# Tuning a minibinder against an isochorismatase family protein

The target is an isochorismatase family protein from an unclassified Aliiglaciecola.

Target sequence: MSQKPIRTKSSQILMVDVQSSLYTALDGAEAMLKKCLTLLTAGQRLGIPITAVEQNPQGLGNTVAPLSEFASDTFVKTTFSAFGHSPLSSHLNNLQRSQQRSDLILFGCEAHVCLLQTALDAKRAGYNSVVVWDACASRYEQDRDIAKHRLLAAQCTLVTTESLVFEWLEDYQHPQFKSLIAQIKQH

Starting binder: RRPRFDDEGLSPEQRAARRARLPRRFAEEIRRFRGLDPAERAASLDLFFRVFLPYFFTPEEARRLRRLA

This is the structural model for those sequences.
């Protein structure tokens, strides 16, 4: 199957479980969170819809306050896969059908649990399941590493934040190029 | 000079609402960290301040928020 370029008009972003009581325990949390900021800033500037999902916020806290400011919609789930929560899956499907946003841009935690299961379900549901790998983390590197292999075997698309932002921009003459590249280099 | 949080793509009403609530949202998160064990609190606050404060706030605003810790 040939891969089409990932474009802003075909993209929607789903932030998975980046919650107040969870993110501080993640291996590589600082680097991961900085990538989350860059990715979400780019999504907002480029007009890409941003959705957040949370697992058990009573116990794990809500999506960390600074990052939640980027999301227009937030859902709460009990399932590990976001696709097990029908209000959320219906929201994503509406963006896919009504706006042709079949590139589902996924990031968050834990890479080997909610993120992994969500990415695999997105692939099975017919999305281009795009995982922004440097914006994904687990408490332990081994869990994250094995999750990467599962994602690759399932033919999910793995990208880094910088690679994706350049793919969205397409051209250094893009009006947002200088400001977004400055964000990438500063952070 | 550190960049502030970018409001580009928001209506004037959305920008005003976000600017009004963002310091409060940060204060709430900082206060939540107060409930952690001292070593865990210190590590969590350090990470939160290094990643988020300079991204969203001027140095003056950041200093005010740091005092809440």
């Amino acid at each position: 199957m040939s891969q089409k370029p990932i474009r802003t008009k075909s993209s929607q972003i789903l932030m998975v479980d980046v919650q107040s009581s969870l993110y501080t325990a993640l291996d590589g949390a600082e680097a991961m969170l900085k990538k989350c900021l860059t990715l979400l800033t780019a999504g907002q500037r480029l007009g890409i819809p941003i959705t957040a999902v949370e697992q058990n916020p009573q116990g794990l806290g809500n999506t960390v306050a600074p990052l939640s400011e980027f999301a227009s919609d937030t859902f709460v789930k009990t399932t590990f896969s976001a696709f097990g929560h029908s209000p959320l899956s219906s929201h994503l499907n509406n963006l896919q059908r009504s706006q042709q946003r079949s590139d589902l841009i996924l990031f968050g935690c834990e890479a080997h649990v909610c993120l992994l299961q969500t990415a695999l379900d997105a692939k099975r549901a017919g999305y281009n399941s795009v995982v922004v790998w440097d914006a994904c983390a687990s408490r332990y590197e081994q869990d994250r590493d094995i999750a990467k292999h599962r994602l690759l075997a399932a033919q999910c698309t793995l990208v880094t934040t910088e690679s994706l932002v350049f793919e969205w921009l397409e051209d250094y003459q893009h009006p947002q190029f200088k400001s977004l590249i400055a964000q990438i280099k500063q952070h | 000079r550190r960049p502030r949080f970018d409001d580009e793509g928001l209506s004037p009403e959305q920008r005003a609402a976000r600017r009004a609530r963002l310091p409060r949202r940060f204060a709430e998160e900082i206060r939540r960290f107060r409930g952690l064990d001292p070593a865990e609190r210190a590590a969590s606050l350090d990470l939160f301040f290094r990643v988020f404060l300079p991204y969203f706030f001027t140095p003056e605003e950041a200093r005010r928020l740091r005092r809440l810790a």

All structures and binding effects here are computed and await experimental testing.

## The helices and the loop around target Tyr23

The first mutant is Glu29→Gln + Ser44→Gly + Leu47→Ile + Tyr55→Lys. Glu29 hydrogen-bonds to target Ser20. On the second helix, Ser44 grazes target Thr24, Leu47 packs from Tyr23 to Leu33, and Tyr55 lies against Leu37 and His187, hydrogen-bonding to Thr41 and Gln183.

In the model, this looks like an improvement and becomes the reference. Gln29 reaches target Thr63, Val64 and Ala65, and Gly44's backbone bonds to Tyr23. Ile47 keeps only target Tyr23 and Glu30, and Lys55 only Leu37. Glycine may allow a closer approach, though no mutation is isolated.

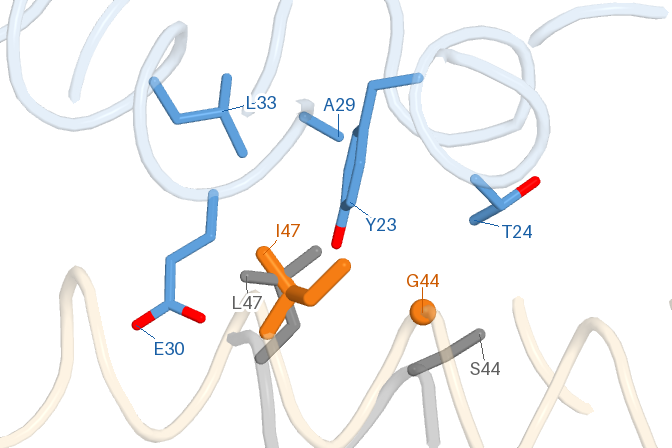
Leu47→Ile and Ser44→Gly near target Tyr23, Thr24 and Glu30, with old side chains gray, new ones orange and target residues blue. In every panel, a dashed line is a polar contact in that particular model; only those that persist from model to model count as bonds in the text.

Leu10→Ile + Phe33→Tyr + Ile47→Val + Val51→Asn changes residues resting on target Gln44, Tyr23/Thr24, Tyr23/Glu30 and Glu30/Leu33/Lys34, respectively. On this prediction, binding would be far weaker, with no reliable pose. Polar asparagine may suit target Leu33 poorly.

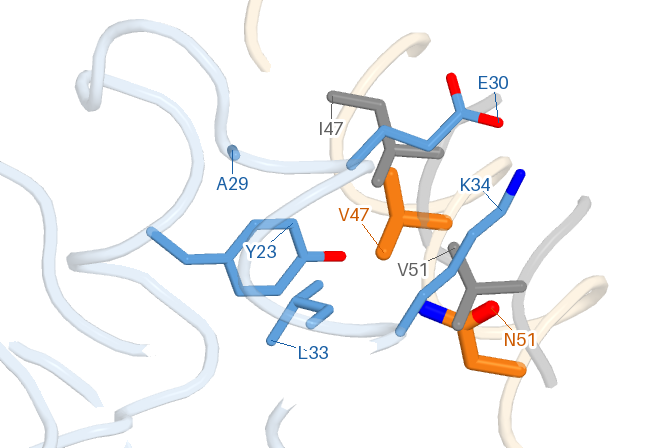
Val51→Asn and Ile47→Val overlaid on the earlier pose, near target Tyr23, Glu30 and Leu33.

In Gly9→Asp + Gly44→Arg + Lys55→Met, Gly9 brushes target Gln44 and Arg45, Gly44 bonds to Tyr23, and Lys55 touches Leu37. Predicted affinity falls sharply, and docking becomes uncertain. Arginine may be too bulky where glycine meets the target.

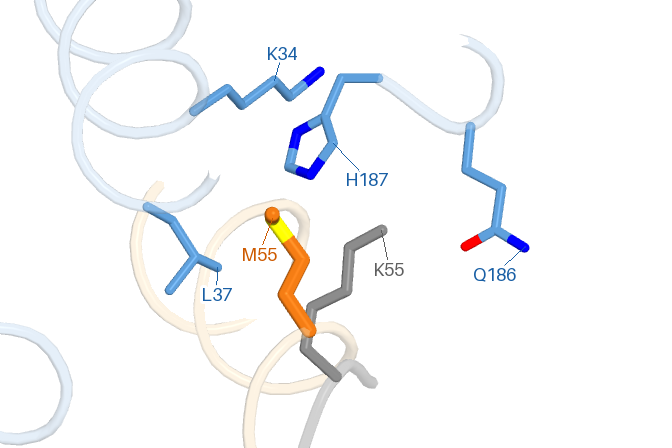
Lys55→Met overlaid on the earlier pose, near target Leu37 and Gln186.

## The N-terminal loop and the hydrophobic patch

Next is Phe5→Tyr + Glu8→Tyr + Arg32→Tyr + Lys55→Met. Phe5 packs on target Leu37, Thr41 and Gln183, Glu8 pairs with Arg45, Arg32 bonds to the Pro57/Gln58 backbone, and Lys55 touches Leu37.

This mutant is predicted to bind about as tightly as the reference, which stays. Tyr5 loses steady contact, Tyr8 reaches target Gln176, Tyr32 bonds to Ser21 and Gly61, and Met55 retains Leu37. Binder Asp6 takes over the salt bridge to target Arg45, so gains may offset losses. Met55 alone seems unlikely to explain the previous result.

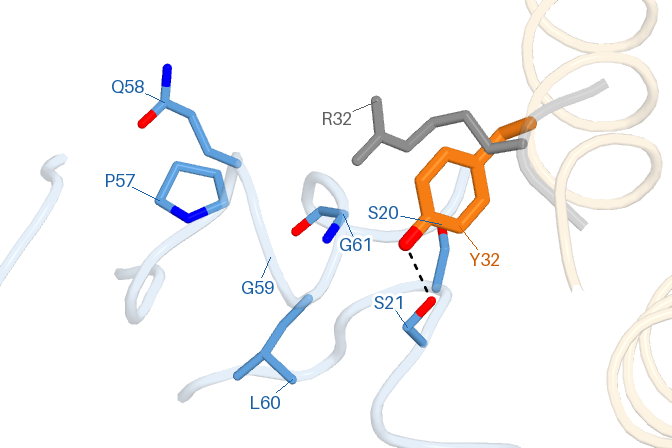
Arg32→Tyr near target Ser21, Pro57, Gln58 and Gly61.

Phe5→Met + Leu10→Phe + Phe52→Lys + Phe56→Met alters the loop contacts with target Thr41 and Gln44, plus both second-helix rings on Leu37 and Pro66. Phe52 also touches target Leu33, Val64 and Leu67. The changes leave a much weaker predicted binder that cannot be placed confidently. Burying lysine's charge in this nonpolar patch is a likely cost.

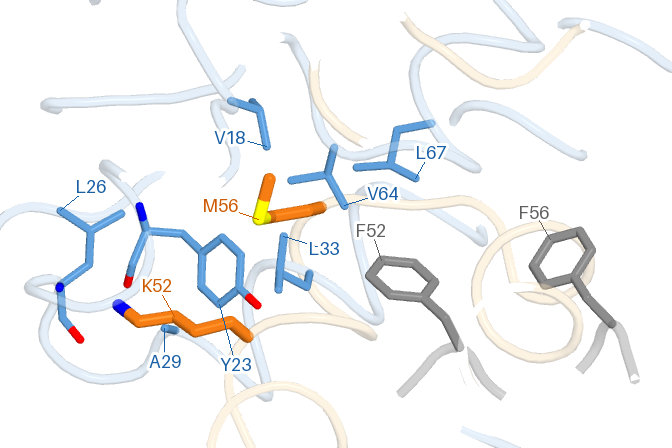
Phe52→Lys and Phe56→Met overlaid on the earlier pose, near target Leu33, Val64 and Leu67.

Phe5→Ala + Asp6→Glu + Leu10→Ala concerns the loop alone: Phe5 lies on target Leu37, Thr41 and Gln183, while Asp6 and Leu10 meet Gln44. Computationally, it looks like a step backward. Ala10 still touches target Gln44, but Ala5 and Glu6 disengage, and binder Glu8 loses its backbone bond there. Smaller hydrophobic side chains probably anchor the loop less well.

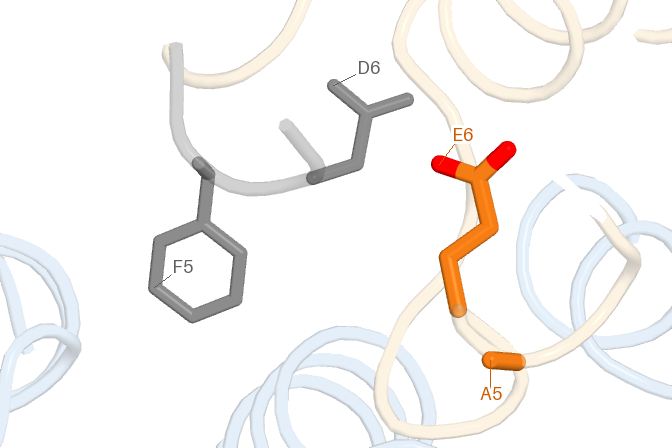
Phe5→Ala and Asp6→Glu, with the old binder overlaid on the new pose and no target residue near enough to draw.

In Glu8→Lys + Leu10→Phe + Arg50→Tyr, Glu8 and Arg50 form salt bridges with target Arg45 and Glu30, and Leu10 touches Gln44. The model suggests far weaker binding and offers no trustworthy pose. Neither bridge can survive, and Lys8 may repel target Arg45.

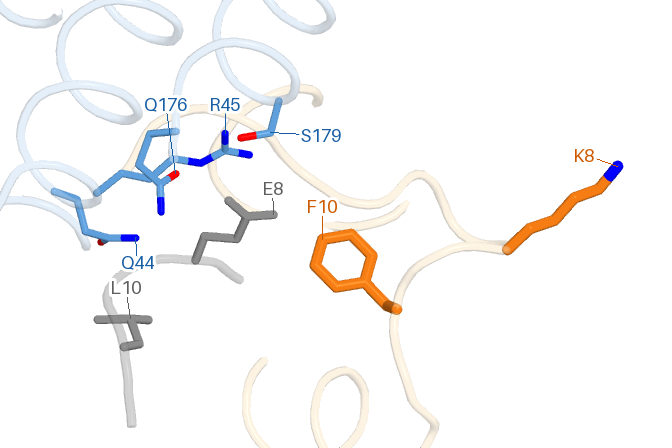
Glu8→Lys and Leu10→Phe overlaid on the earlier pose, near target Gln44 and Arg45.

## Around target Pro66 and Glu69

Arg18→Asn + Leu22→Phe + Phe56→Ile replaces an arginine bonding to target Gln44 and the Glu69 backbone, a leucine on Glu69, and a ring on Leu37 and Pro66. Computed affinity drops steeply, leaving the pose unresolved. Asparagine is probably too short to span arginine's partners.

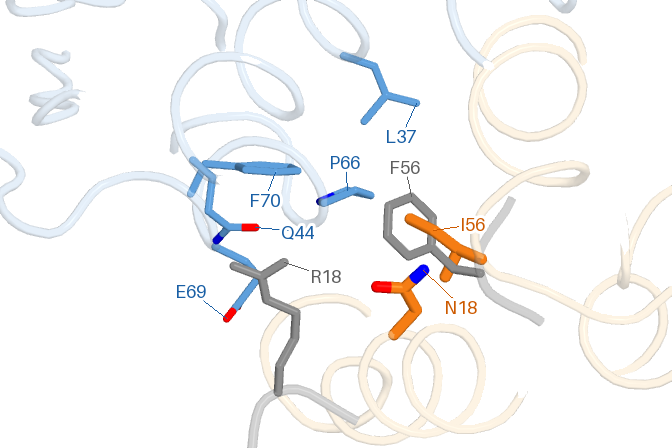
Phe56→Ile and Arg18→Asn near target Leu37, Gln44, Pro66 and Glu69.

For Leu22→Pro + Phe26→Met + Leu36→Trp + Gly44→Glu, the original residues touch target Glu69, Pro66, Ser21/Thr24 (lightly) and Tyr23, respectively. This variant is expected to bind far less tightly, with no dependable placement. Proline may disrupt the first helix, and glutamate may crowd target Tyr23.

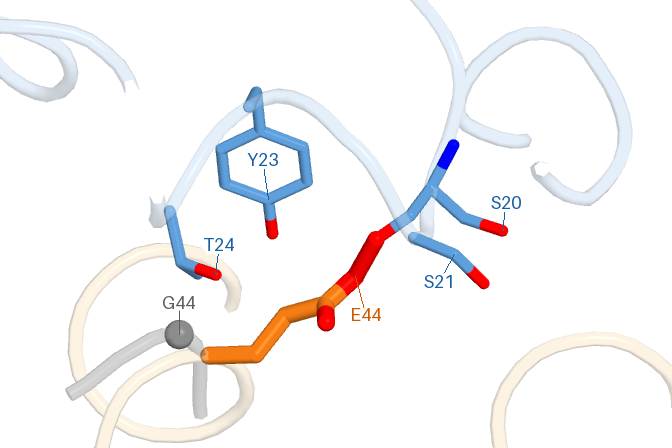
Gly44→Glu near target Tyr23 and Thr24.

In Glu8→Leu + Gln29→His + Val51→Thr + Lys55→Pro, Glu8 pairs with target Arg45, Gln29 meets Thr63 through Ala65, Val51 packs around Leu33, and Lys55 touches Leu37. The result is a much poorer predicted binder without a convincing pose. Proline lacks the backbone NH that a helix relies on, making it one suspect.

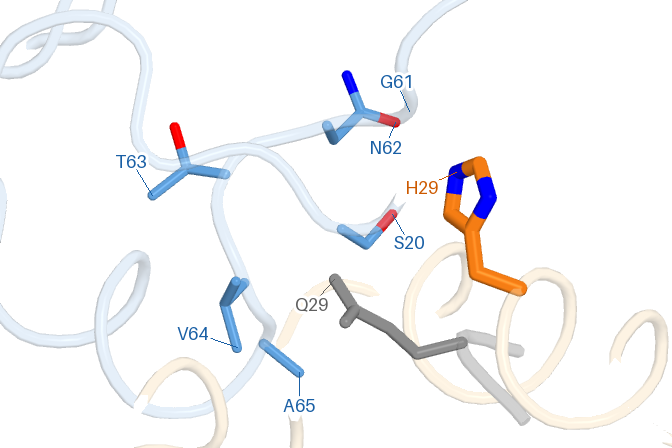
Gln29→His overlaid on the earlier pose, near target Thr63, Val64 and Ala65.

Arg18→Asn + Arg21→Ser + Leu36→Val + Phe56→Ser changes two arginines engaging target Glu69, a leucine skimming Ser21 and Thr24, and the ring on Leu37 and Pro66. It looks like a large step backward in the model, which settles on no clear pose. Short polar replacements probably sacrifice both charge pairing and hydrophobic cover.

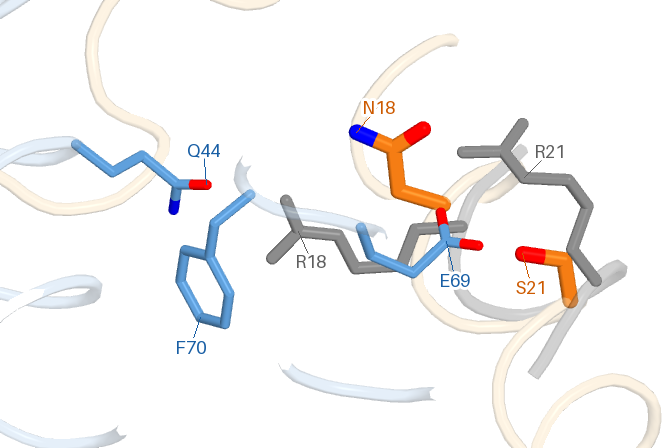
Arg18→Asn and Arg21→Ser overlaid on the earlier pose, near target Gln44 and Glu69.

## The rim and center of the interface

In Pro3→Phe + Gln14→Glu + Gln29→Glu + Glu40→Ala, Pro3 and Gln14 have no lasting target contact, Gln29 bonds to the target's Thr63 backbone, and Glu40 skims Thr24 and Ala25. Predicted binding is about the same, so the reference stays. Glu29 regains target Ser20, while the other three make no steady contact. Gln29 was therefore probably not the main source of the first gain.

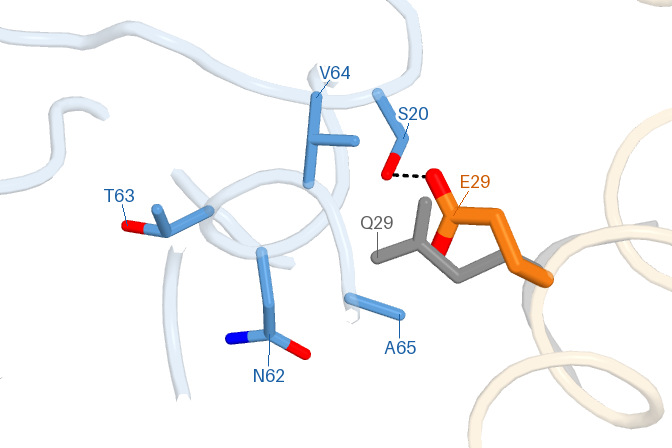
Gln29→Glu near target Ser20, Thr63 and Ala65.

Phe5→Tyr + Phe26→Tyr + Phe52→Trp + Lys55→Arg enlarges residues on target Thr41, Pro66, the Leu33/Leu37/Val64 patch and Leu37, respectively. Modelled affinity falls a long way, and no firm pose emerges. Tryptophan may overfill the space that phenylalanine occupies.

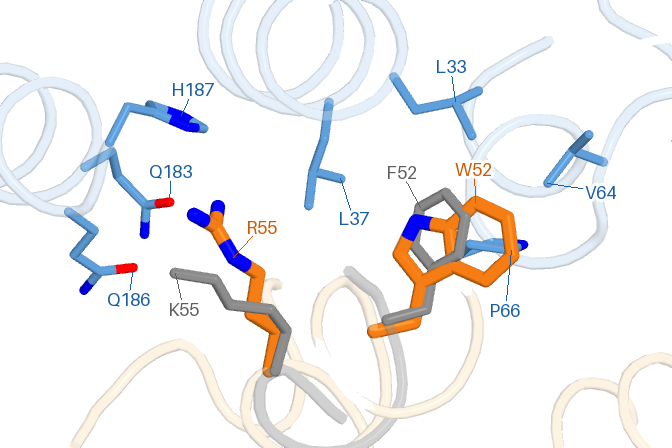
Phe52→Trp and Lys55→Arg near target Leu33, Leu37, Pro66 and Gln186.

In Arg25→Asp + Ala43→Arg + Phe48→Leu, Arg25 forms a salt bridge with target Glu69, Ala43 has no steady partner, and Phe48 packs on Val64 and Pro66.

This mutant is predicted to bind more tightly and becomes the reference. Arg43 hydrogen-bonds to the target backbone at Thr24 and Leu26, and binder Lys55 gains a bond to target Gln186. Yet Asp25 sits near the like charge of target Glu69, and Leu48 makes only glancing contact. Arg43's reach may outweigh these apparent costs, but it is not tested alone.

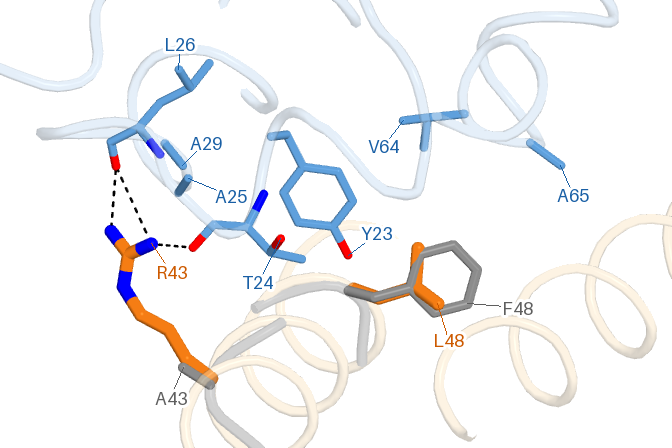
Ala43→Arg and Phe48→Leu near target Thr24, Leu26 and Val64.

Phe5→Val + Leu22→Phe + Phe26→Pro + Ile47→Phe changes residues now packing on target Thr41/Gln183, Pro66, Ala65/Pro66 and Tyr23/Glu30, respectively. It leaves a far weaker predicted binder, with its placement uncertain. Pro26 may kink the first helix, and Phe47 may crowd target Tyr23.

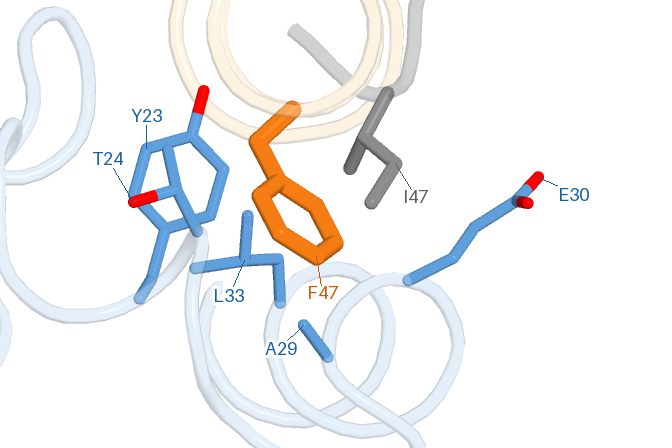
Ile47→Phe overlaid on the earlier pose, near target Tyr23 and Glu30.

In Leu10→Gly + Arg18→Lys + Gln29→Asp + Arg32→Lys, Leu10 touches target Gln44, Arg18 bonds to Gln44 and Glu69, Gln29 to the Ala65 backbone, and Arg32 to the Pro57/Gln58 backbone. In the model, this looks like a setback. Gly10 disengages and both lysines lose the arginines' hydrogen bonds, while Asp29 keeps its bond. Lysine preserves charge but probably cannot replace arginine's forked arrangement of donors.

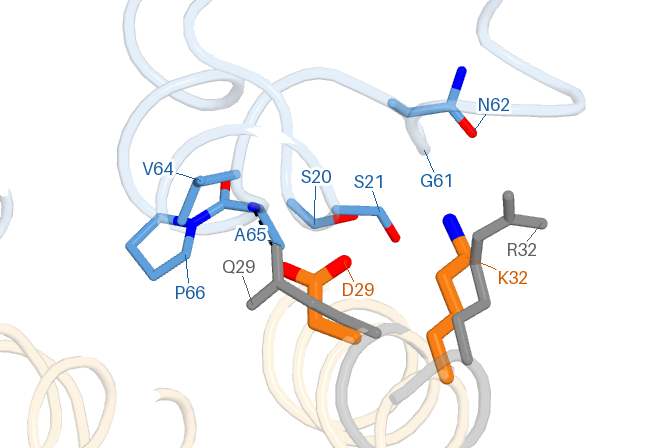
Gln29→Asp and Arg32→Lys near target Ser20, Gly61 and Ala65.

## What this target wants

The best design carries Arg25→Asp + Glu29→Gln + Ala43→Arg + Ser44→Gly + Leu47→Ile + Phe48→Leu + Tyr55→Lys. Its predicted binding is far better than the start's, with a confidently modelled interface.

Final binder: RRPRFDDEGLSPEQRAARRARLPRDFAEQIRRFRGLDPAERARGLDILFRVFLPKFFTPEEARRLRRLA

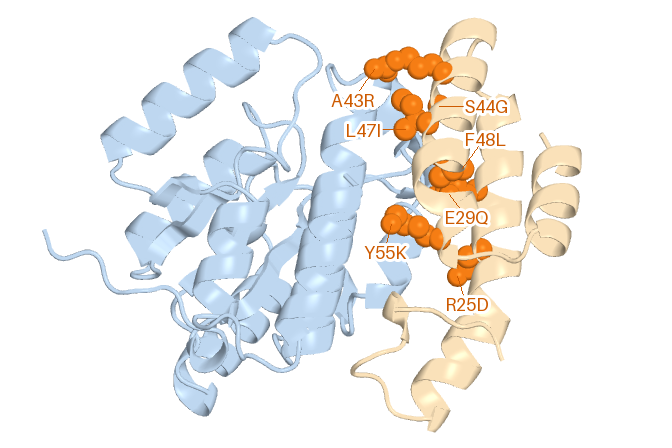
The final complex, with the target pale blue, the binder pale orange and the changed side chains as orange spheres.

Because mutations came in groups, preferences at single positions are inferences. The predictions favor a hydrophobic center: binder Phe26, Val51, Phe52 and Phe56 covering target Leu33, Leu37, Val64 and Pro66. Beside target Tyr23, they favor a tiny residue at binder position 44 and a medium aliphatic one at 47.

Around that center, they favor long polar side chains: Arg18 and Arg21 toward target Glu69, Arg43 toward the Thr24/Leu26 backbone, and Arg50 toward Glu30. Phe5 and Leu10 appear to hold the binder's loop near target Thr41 and Gln44. Binder position 29 seems to accept glutamine or glutamate, and 32 arginine or tyrosine.

They disfavor helical prolines, charge or extra bulk at binder position 52, large side chains at 44, and shorter replacements for Arg18.